A binder for this DUF559 domain-containing protein from the Microgenomates group faces a surface of mixed chemistry, where aliphatic and aromatic side chains lie among acids, bases and amides. Covering the greasy parts means approaching polar groups too, and those give up their water reluctantly unless offered a partner. Every structure and every effect on binding described here is computed, and none is measured.

The target's sequence is MGTYTFTEQARALYEALVRKGLMASPEHNDGHKRVDIAIIPAKIYIEIDGLQHFTDPKQIEADFSRDHHSDVGHFDTIRIPNIIIKNHLDEVVNAIAEVVAKRIQK

The starting design, a 78-residue helical minibinder, is SSFSEVILYLLDLIQKGAYPQFKKGKDDFDKLEKDLKKYVKEKYSDFSKKELDKLLKFVESYVKFLKDYYEKEFKKNQ

Backbone model:
Amino acid sequence: MGTYTFTEQARALYEALVRKGLMASPEHNDGHKRVDIAIIPAKIYIEIDGLQHFTDPKQIEADFSRDHHSDVGHFDTIRIPNIIIKNHLDEVVNAIAEVVAKRIQK
Amino acid sequence: SSFSEVILYLLDLIQKGAYPQFKKGKDDFDKLEKDLKKYVKEKYSDFSKKELDKLLKFVESYVKFLKDYYEKEFKKNQ
């Protein structure tokens, strides 16, 4: 029996991204860490987490008014709680596809 | 901002709004949800009613998840 490391929510998101025609790579290892999903042409990492990462002070430095729209050319990690995948998959997939399209058009 | 860009922005915004609750040990997620809904209604009032309803439900889902996590992880040590 192989070790199952790809969560149900991560698989659902991955499959939806592939259906959208995105070049998604599951369980990507960049030589330093493994992320749940990578979209290499757009330099986007996606991590599907519980809440443990949301208590990290280094991840919280902008207020509610800050525009966090990704600049073209920046490498970004998108962190998505598993409940958001479960309940709002289509909205998330469409949002990721739009960001990917903008980054690739550069 | 397109609807899709707003979804990604809200992920980041809600995440950052939850930090004070966990860091300070405050249990004020009802206020967080109310404030975020007010922000969404005011900032994105030009979106269609259908789109706005989706954004408000997105906020509800995320904040409820944060509240349940806080209660399970931080209050069990009281």
């Amino acid at each position: 029996m192989g070790t199952y490391t790809f969560t149900e929510q991560a698989r659902a998101l991955y499959e939806a991204l592939v259906r959208k025609g995105l070049m998604a790579s599951p369980e990507h290892n960049d030589g330093h860490k493994r992320v749940d999903i990578a979209i290499i042409p757009a330099k986007i990492y996606i991590e599907i987490d519980g809440l443990q990462h949301f208590t990290d002070p280094k991840q919280i430095e902008a207020d509610f008014s800050r525009d966090h729209h990704s600049d073209v050319g920046h490498f970004d990690t998108i962190r998505i709680p598993n409940i958001i995948i479960k309940n709002h998959l289509d909205e998330v997939v469409n949002a990721i596809a739009e960001v990917v399209a903008k980054r690739i058009q550069k | 901002s397109s609807f899709s860009e707003v979804i990604l922005y809200l992920l980041d915004l809600i995440q950052k709004g939850a930090y004070p609750q966990f860091k300070k040990g405050k249990d004020d997620f009802d206020k967080l949800e109310k404030d975020l809904k007010k922000y969404v209604k005011e900032k994105y009032s030009d979106f269609s009613k259908k789109e706005l309803d989706k954004l408000l439900k997105f906020v509800e889902s995320y904040v409820k998840f944060l509240k349940d996590y806080y209660e399970k992880e931080f209050k069990k040590n009281q």

This design has no reliably predicted position on the target. Each round mutates the best binder so far, the current lead.

The first round combines F3W, L36V and S61N, and ranks worse. The mutations fall in the binder's first, second and third helices respectively. Neither version docks convincingly, so there are no contacts to explain the difference.

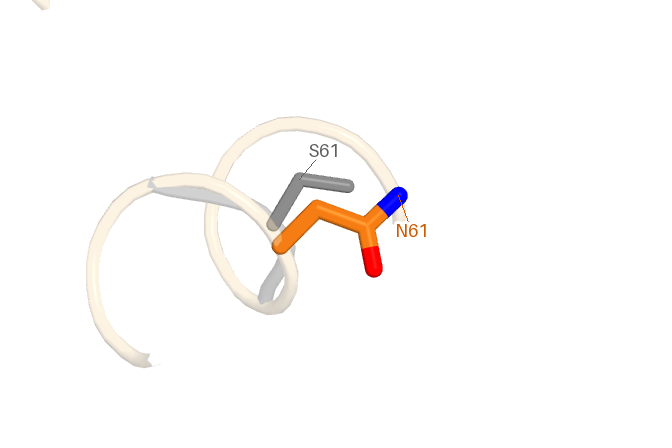
S61N, with the old binder laid onto the new pose and no target residue near enough to draw; close-ups show old side chains in gray, new ones in orange and target residues in blue. Each close-up shows one of several predicted models, with close polar atoms joined by dashes; the text goes by what most predictions agree on, which may be fewer bonds.

Next comes L11F, a predicted loss. An aromatic ring replaces leucine in the first helix, but the binder's placement remains uncertain, and the starting design stays in the lead.

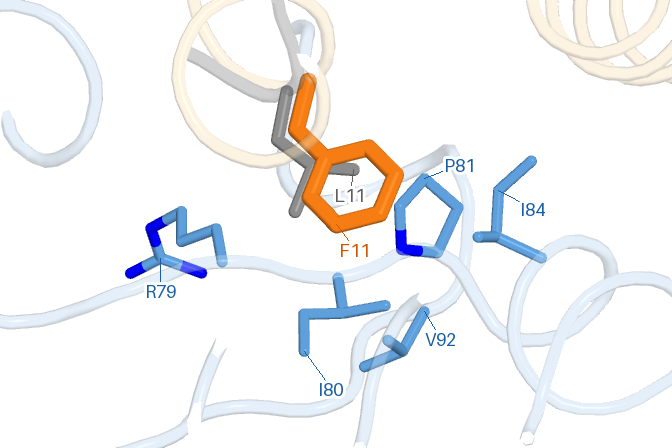
L11F with target residues Arg79, Ile80, Pro81, Ile84 and Val92.

S61D is predicted to stabilize the complex greatly, and a well-defined pose appears. From the third helix, the binder's Asp61 hydrogen-bonds to the target's Asn87 and His88 while resting against Ile83. A carboxylate reaches a little farther than serine's hydroxyl and is a strong acceptor for amide and imidazole donors, which plausibly fixes the helix in place. This variant becomes the current lead.

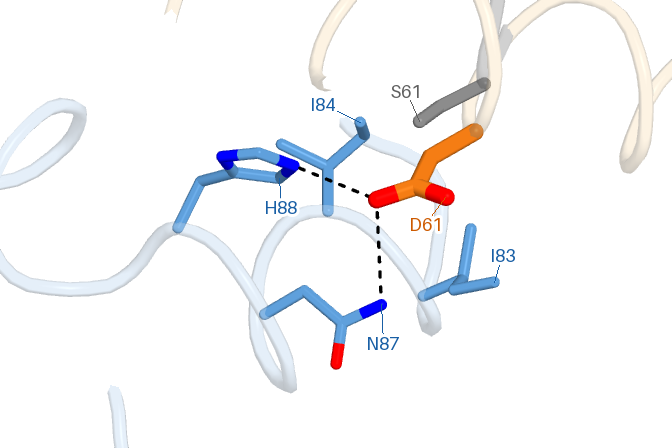
S61D with target residues Ile83, Ile84, Asn87 and His88.

Q15N, Y19M and D61E together rank far worse, and the defined pose is gone. In the lead's first helix, Gln15 lies against the target's Phe54 and Arg79, and Tyr19 against Ile60. The round shortens the former, removes the latter's ring and lengthens the acid that bonds to the target's Asn87 and His88. Any of these could be responsible.

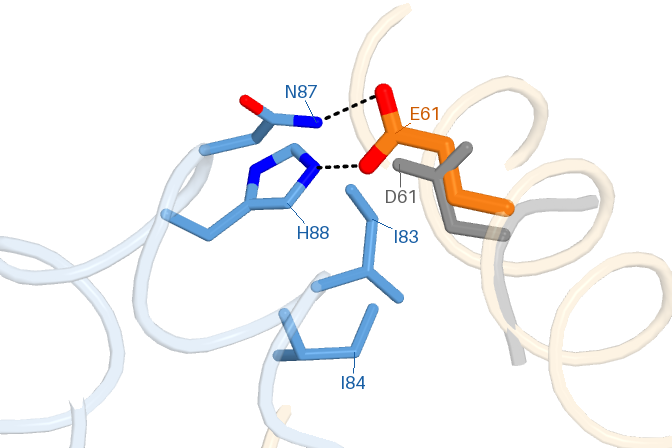
D61E with target residues Ile83, Ile84, Asn87 and His88.

With Q15M, K57D and Y62K, the result is a large predicted loss, again without a dependable pose. Gln15 gives up its amide, while in the third helix Lys57, which leans on the target's His88, reverses charge. The binder's Tyr62 had covered the target's Pro81 and Ile84, a nonpolar patch that seems a poor home for lysine, though that mutation is not tested alone.

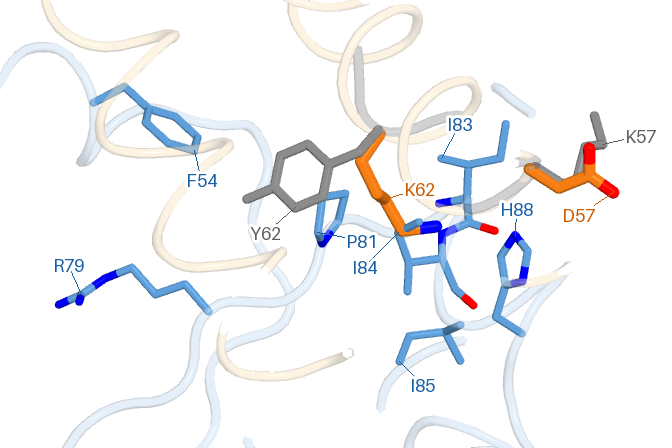
Y62K and K57D laid onto the earlier design's pose, with target residues including Pro81, Ile84 and His88.

A18G ranks below the current lead. Neither side chain at this first-helix position keeps contact with the target. Elsewhere, the binder's Asp61 settles against the target's His88, and its Ile7 loses Glu91. Glycine's flexibility may loosen the helix, but the contacts give no direct explanation.

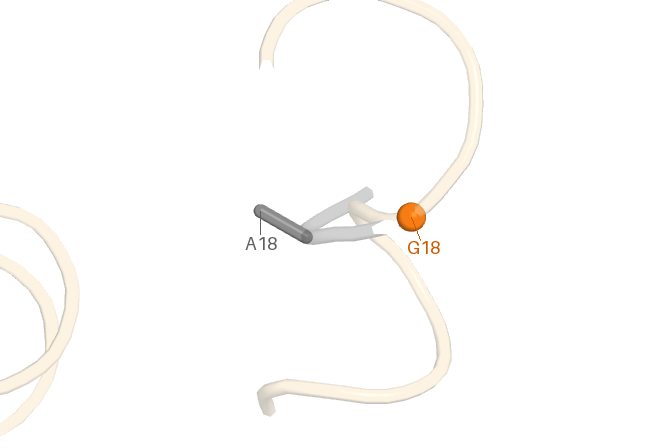
A18G, with the old binder laid onto the new pose and no target residue close enough to show.

The third-helix set K54Y, D61E and F65M is predicted to be damaging. The binder's Tyr54 hydrogen-bonds to the target's His88 and Glu91, but gives up lysine's salt bridge to Glu91. Glu61 keeps only the bond to His88, and Met65 touches Ile83 without reaching Leu51 and Pro81 as phenylalanine did. The first helix also rearranges its contacts: Ser4 and Glu5 gain some, while Phe3, Ile7 and Leu8 part from the target's Glu91, Ala95 and Val99. The new interactions apparently fail to repay those lost.

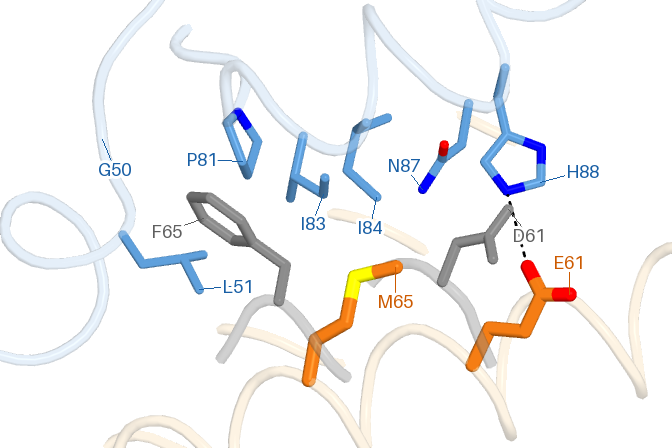
F65M and D61E with target residues including Leu51, Pro81, Ile83, Asn87 and His88.

L11F returns, now alongside Asp61, and ranks worse. The binder's Leu11 only grazes the target strand from Ile78 to Pro81, whereas phenylalanine presses on Ile80 and Ile84. The binder's Gln15 and Phe74 also pick up the target's Phe64 and Ile60. These added contacts do not account for the loss, and they show that a fuller-looking interface need not rank higher.

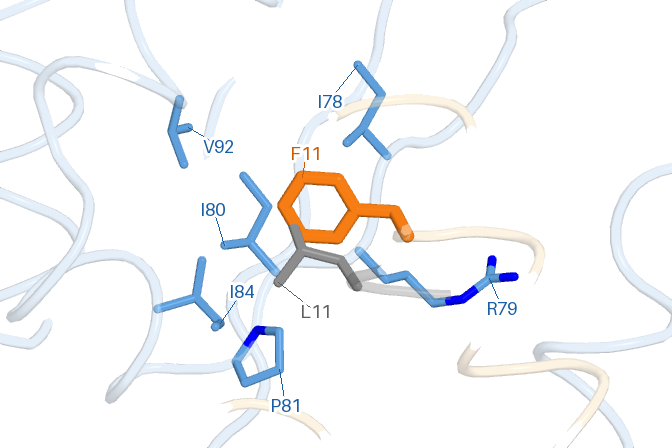
L11F with target residues Ile78 to Pro81, Ile84 and Val92.

Combining F3L, I7R and L66K is predicted to destabilize the complex severely, leaving no credible pose. In the lead, Phe3 and Ile7 lie along the target's Glu91, Ile7 also meets Ala95, and Leu66 in the third helix touches Phe54. Putting charges at two nonpolar contacts is a likely cost, although it cannot be separated from the loss of the ring.

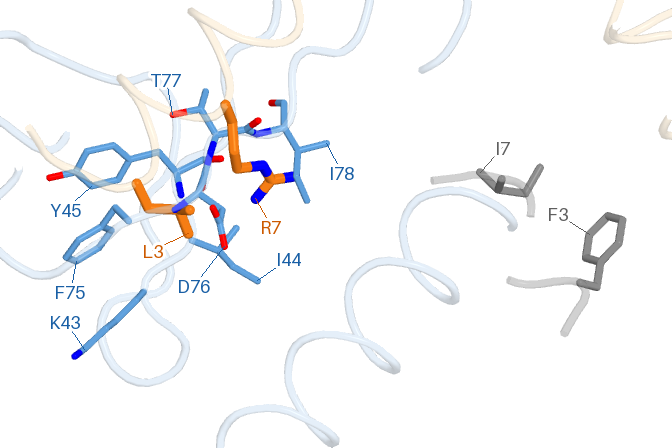
I7R and F3L laid onto the earlier design's pose, with target residues including Lys43, Tyr45, Phe75 and Ile78.

F65M on its own ranks far worse. The binder's Phe65 spans the target's Leu51, Pro81 and Ile83, and with methionine the pose becomes uncertain. A broad, rigid ring probably joins these side chains better than a flexible thioether can. The earlier combination containing Met65 did retain a pose, so the extent of the damage seems to depend on context.

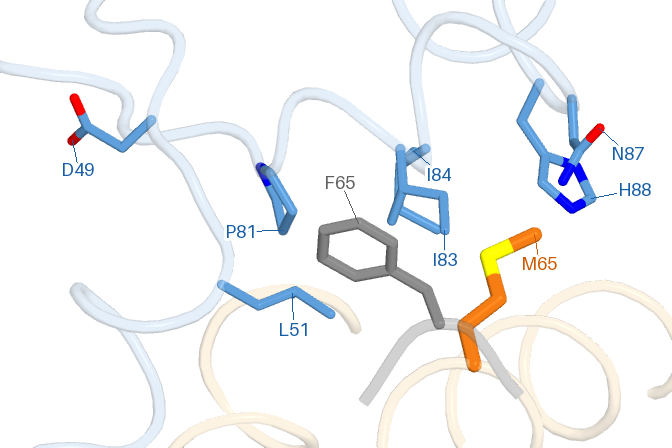
F65M with target residues including Leu51, Pro81 and Ile83.

Q15R brings a predicted gain. Where glutamine lay against the target's Phe54 and Arg79, the binder's arginine forms a salt bridge with Asp49 and contacts Phe64 and Arg79. The ion pair presumably outweighs having a like charge nearby in Arg79. The target's Phe54 meanwhile trades the binder's Phe22 and Leu66 for Phe65. Arg15 joins Asp61 in the current lead.

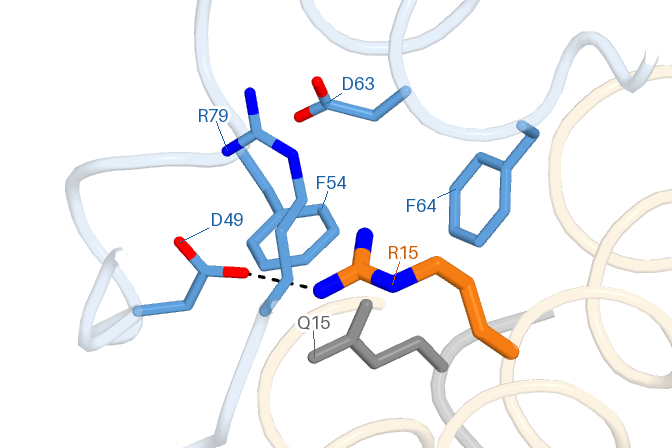
Q15R with target residues Asp49, Phe54, Asp63, Phe64 and Arg79.

For F22Y, the prediction is a loss. This first-helix ring switches from the target's Phe64 to Ile60, and the binder's Tyr19 gains contact with Glu61. The added hydroxyl finds no hydrogen-bond partner on the target, which may make it a liability beside nonpolar side chains.

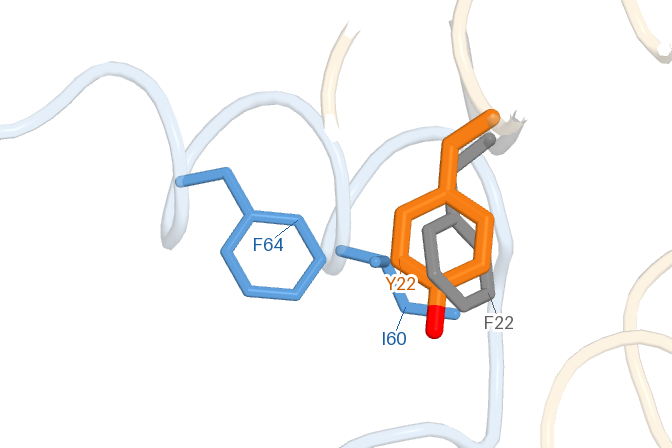
F22Y with target residues Ile60 and Phe64.

K16R, Y19R and K72E are together predicted to be advantageous. The binder's Tyr19 had rested on the target's Phe64; Arg19 instead runs along Pro57 and forms a salt bridge with the target's Glu61. The binder's Arg15 adds a contact with Ile60, and Leu66 regains Phe54. Binder positions 16 and 72 make no lasting contact before or after, so the new ion pair is the most visible explanation, though it is not isolated. All three mutations pass into the current lead.

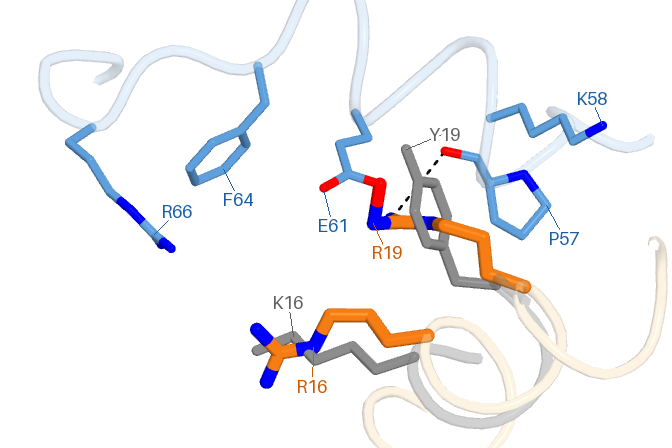
Y19R and K16R with target residues Pro57, Lys58, Glu61, Phe64 and Arg66.

A round of F22Y, K23R and Y69S ranks worse. The binder's Phe22 now sits on the target's Pro57, a contact tyrosine does not keep, and position 23 stays clear of the target either way. In the third helix, Tyr69 covers the target's Leu51 and Phe54, but serine reaches only Leu51. The binder's Arg15, Phe65 and Asp68 lose contacts too, while Ser4 and Arg19 gain some. Thinner cover over the target's hydrophobic loop residues is a reasonable reading.

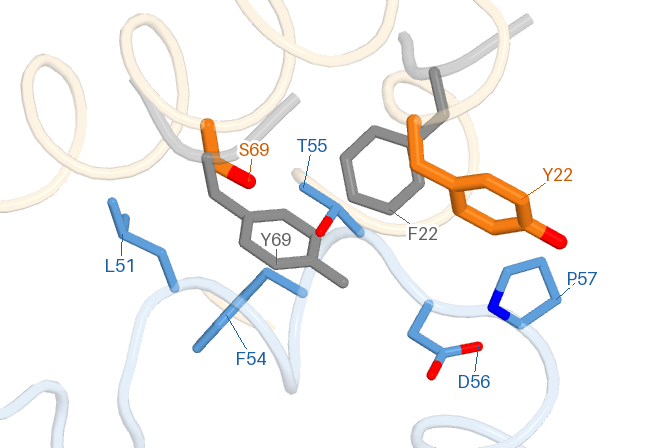
Y69S and F22Y with target residues including Leu51, Phe54 and Pro57.

F3K is predicted to be highly damaging. The binder's Phe3 lies against the target's Glu91, so a lysine might seem to offer a salt bridge, yet it makes no sustained contact at all. The binder's Leu66 also lets go of the target's Phe54. The useful feature here is probably the ring's broad surface, which an opposite charge does not replace.

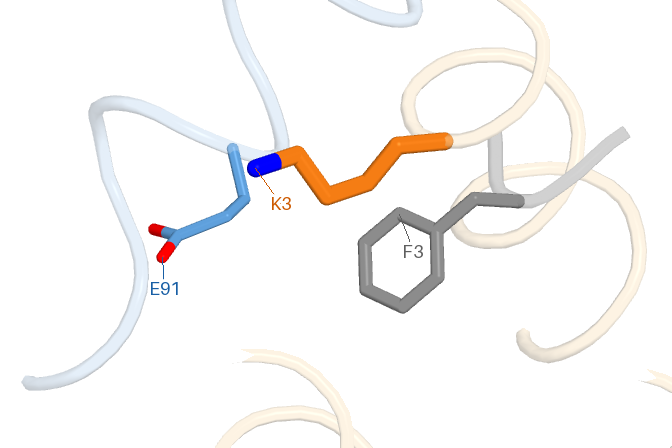
F3K with target residue Glu91.

Introducing E5D, I7K and F58I produces a large predicted loss and an unresolved pose. The lead's Glu5 pairs with the target's Lys102 despite nearby Glu98, its Ile7 contacts Glu91 and Ala95, and its third-helix Phe58 lies across Ile84 and His88. A shorter acid, a charge at a nonpolar contact and a missing ring could each contribute.

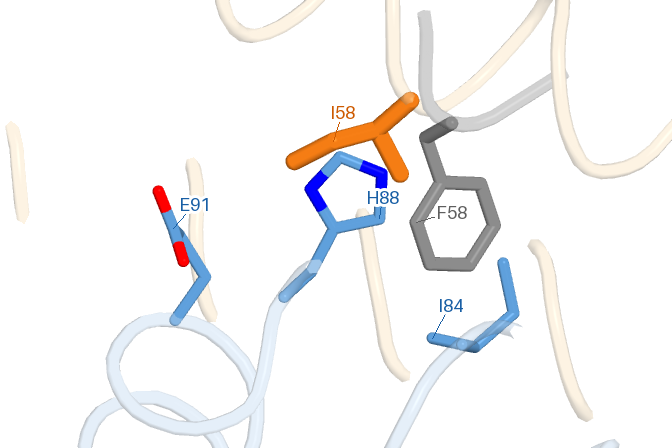
F58I with target residues Ile84, His88 and Glu91.

P20M ranks worse. Neither proline nor methionine at this first-helix position engages the target, yet the binder's Phe65 loses the target's Asp49 and its Tyr69 loses Leu51. Proline may shape the backbone in a way that helps seat the binder, but any such effect is indirect.

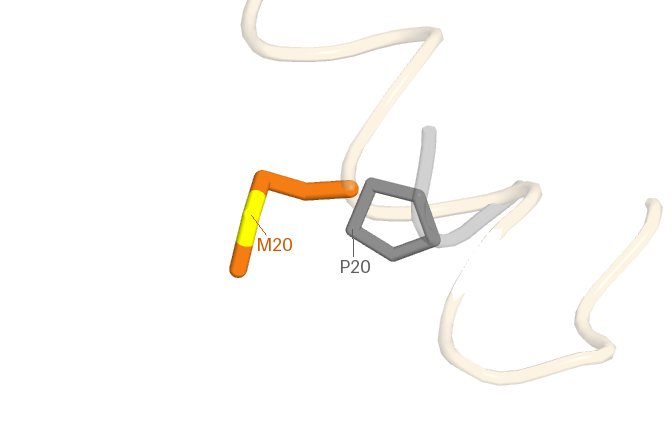
P20M, with no target residue near enough to be drawn.

The best design overall carries Q15R, K16R, Y19R, S61D and K72E. It ranks far better than the start and has a confidently predicted interface.

Its sequence is SSFSEVILYLLDLIRRGARPQFKKGKDDFDKLEKDLKKYVKEKYSDFSKKELDKLLKFVEDYVKFLKDYYEEEFKKNQ

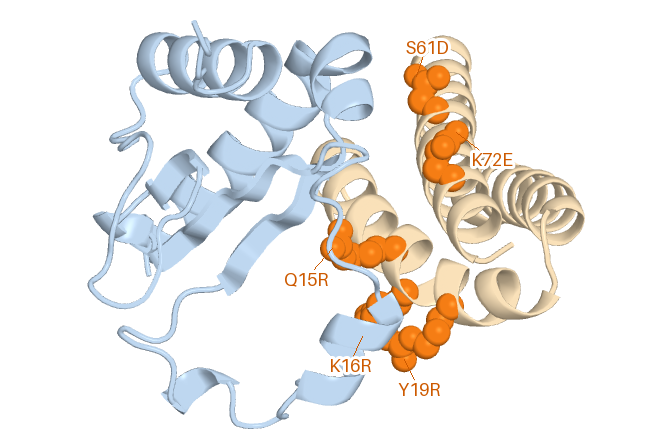
The whole final complex, with the target pale blue, the binder pale orange and side chains that differ from the start as orange spheres.

What the predictions favor for this target is a nonpolar face on the binder's first and third helices, bordered by well-placed charges. Aspartate at binder position 61 supplies hydrogen bonds to the target's Asn87 and His88; asparagine and glutamate appear there only in combinations, all of which rank worse. Arginine at 15 pairs with the target's Asp49, and arginine at 19, with less direct evidence, pairs with its Glu61. The binder's Glu5 and Lys54 add salt bridges to the target's Lys102 and Glu91.

Between these charges, the predictions favor aromatic rings. The binder's Phe65 covers the target's Leu51, Phe54, Pro81 and Ile83, and its Phe3 lies along Glu91, both supported by single mutations. Its Phe58, Tyr62 and Tyr69, changed only in combinations, cover the target's Ile84, Pro81 and the Leu51 loop, while Ile7, Leu8 and Leu66 provide aliphatic contacts. The changes to avoid are charges at these nonpolar positions, smaller replacements for the rings, phenylalanine at 11 and tyrosine at 22. The binder's Ala18 and Pro20 are also worth keeping, since replacing either is a predicted loss even though neither holds a steady contact with the target.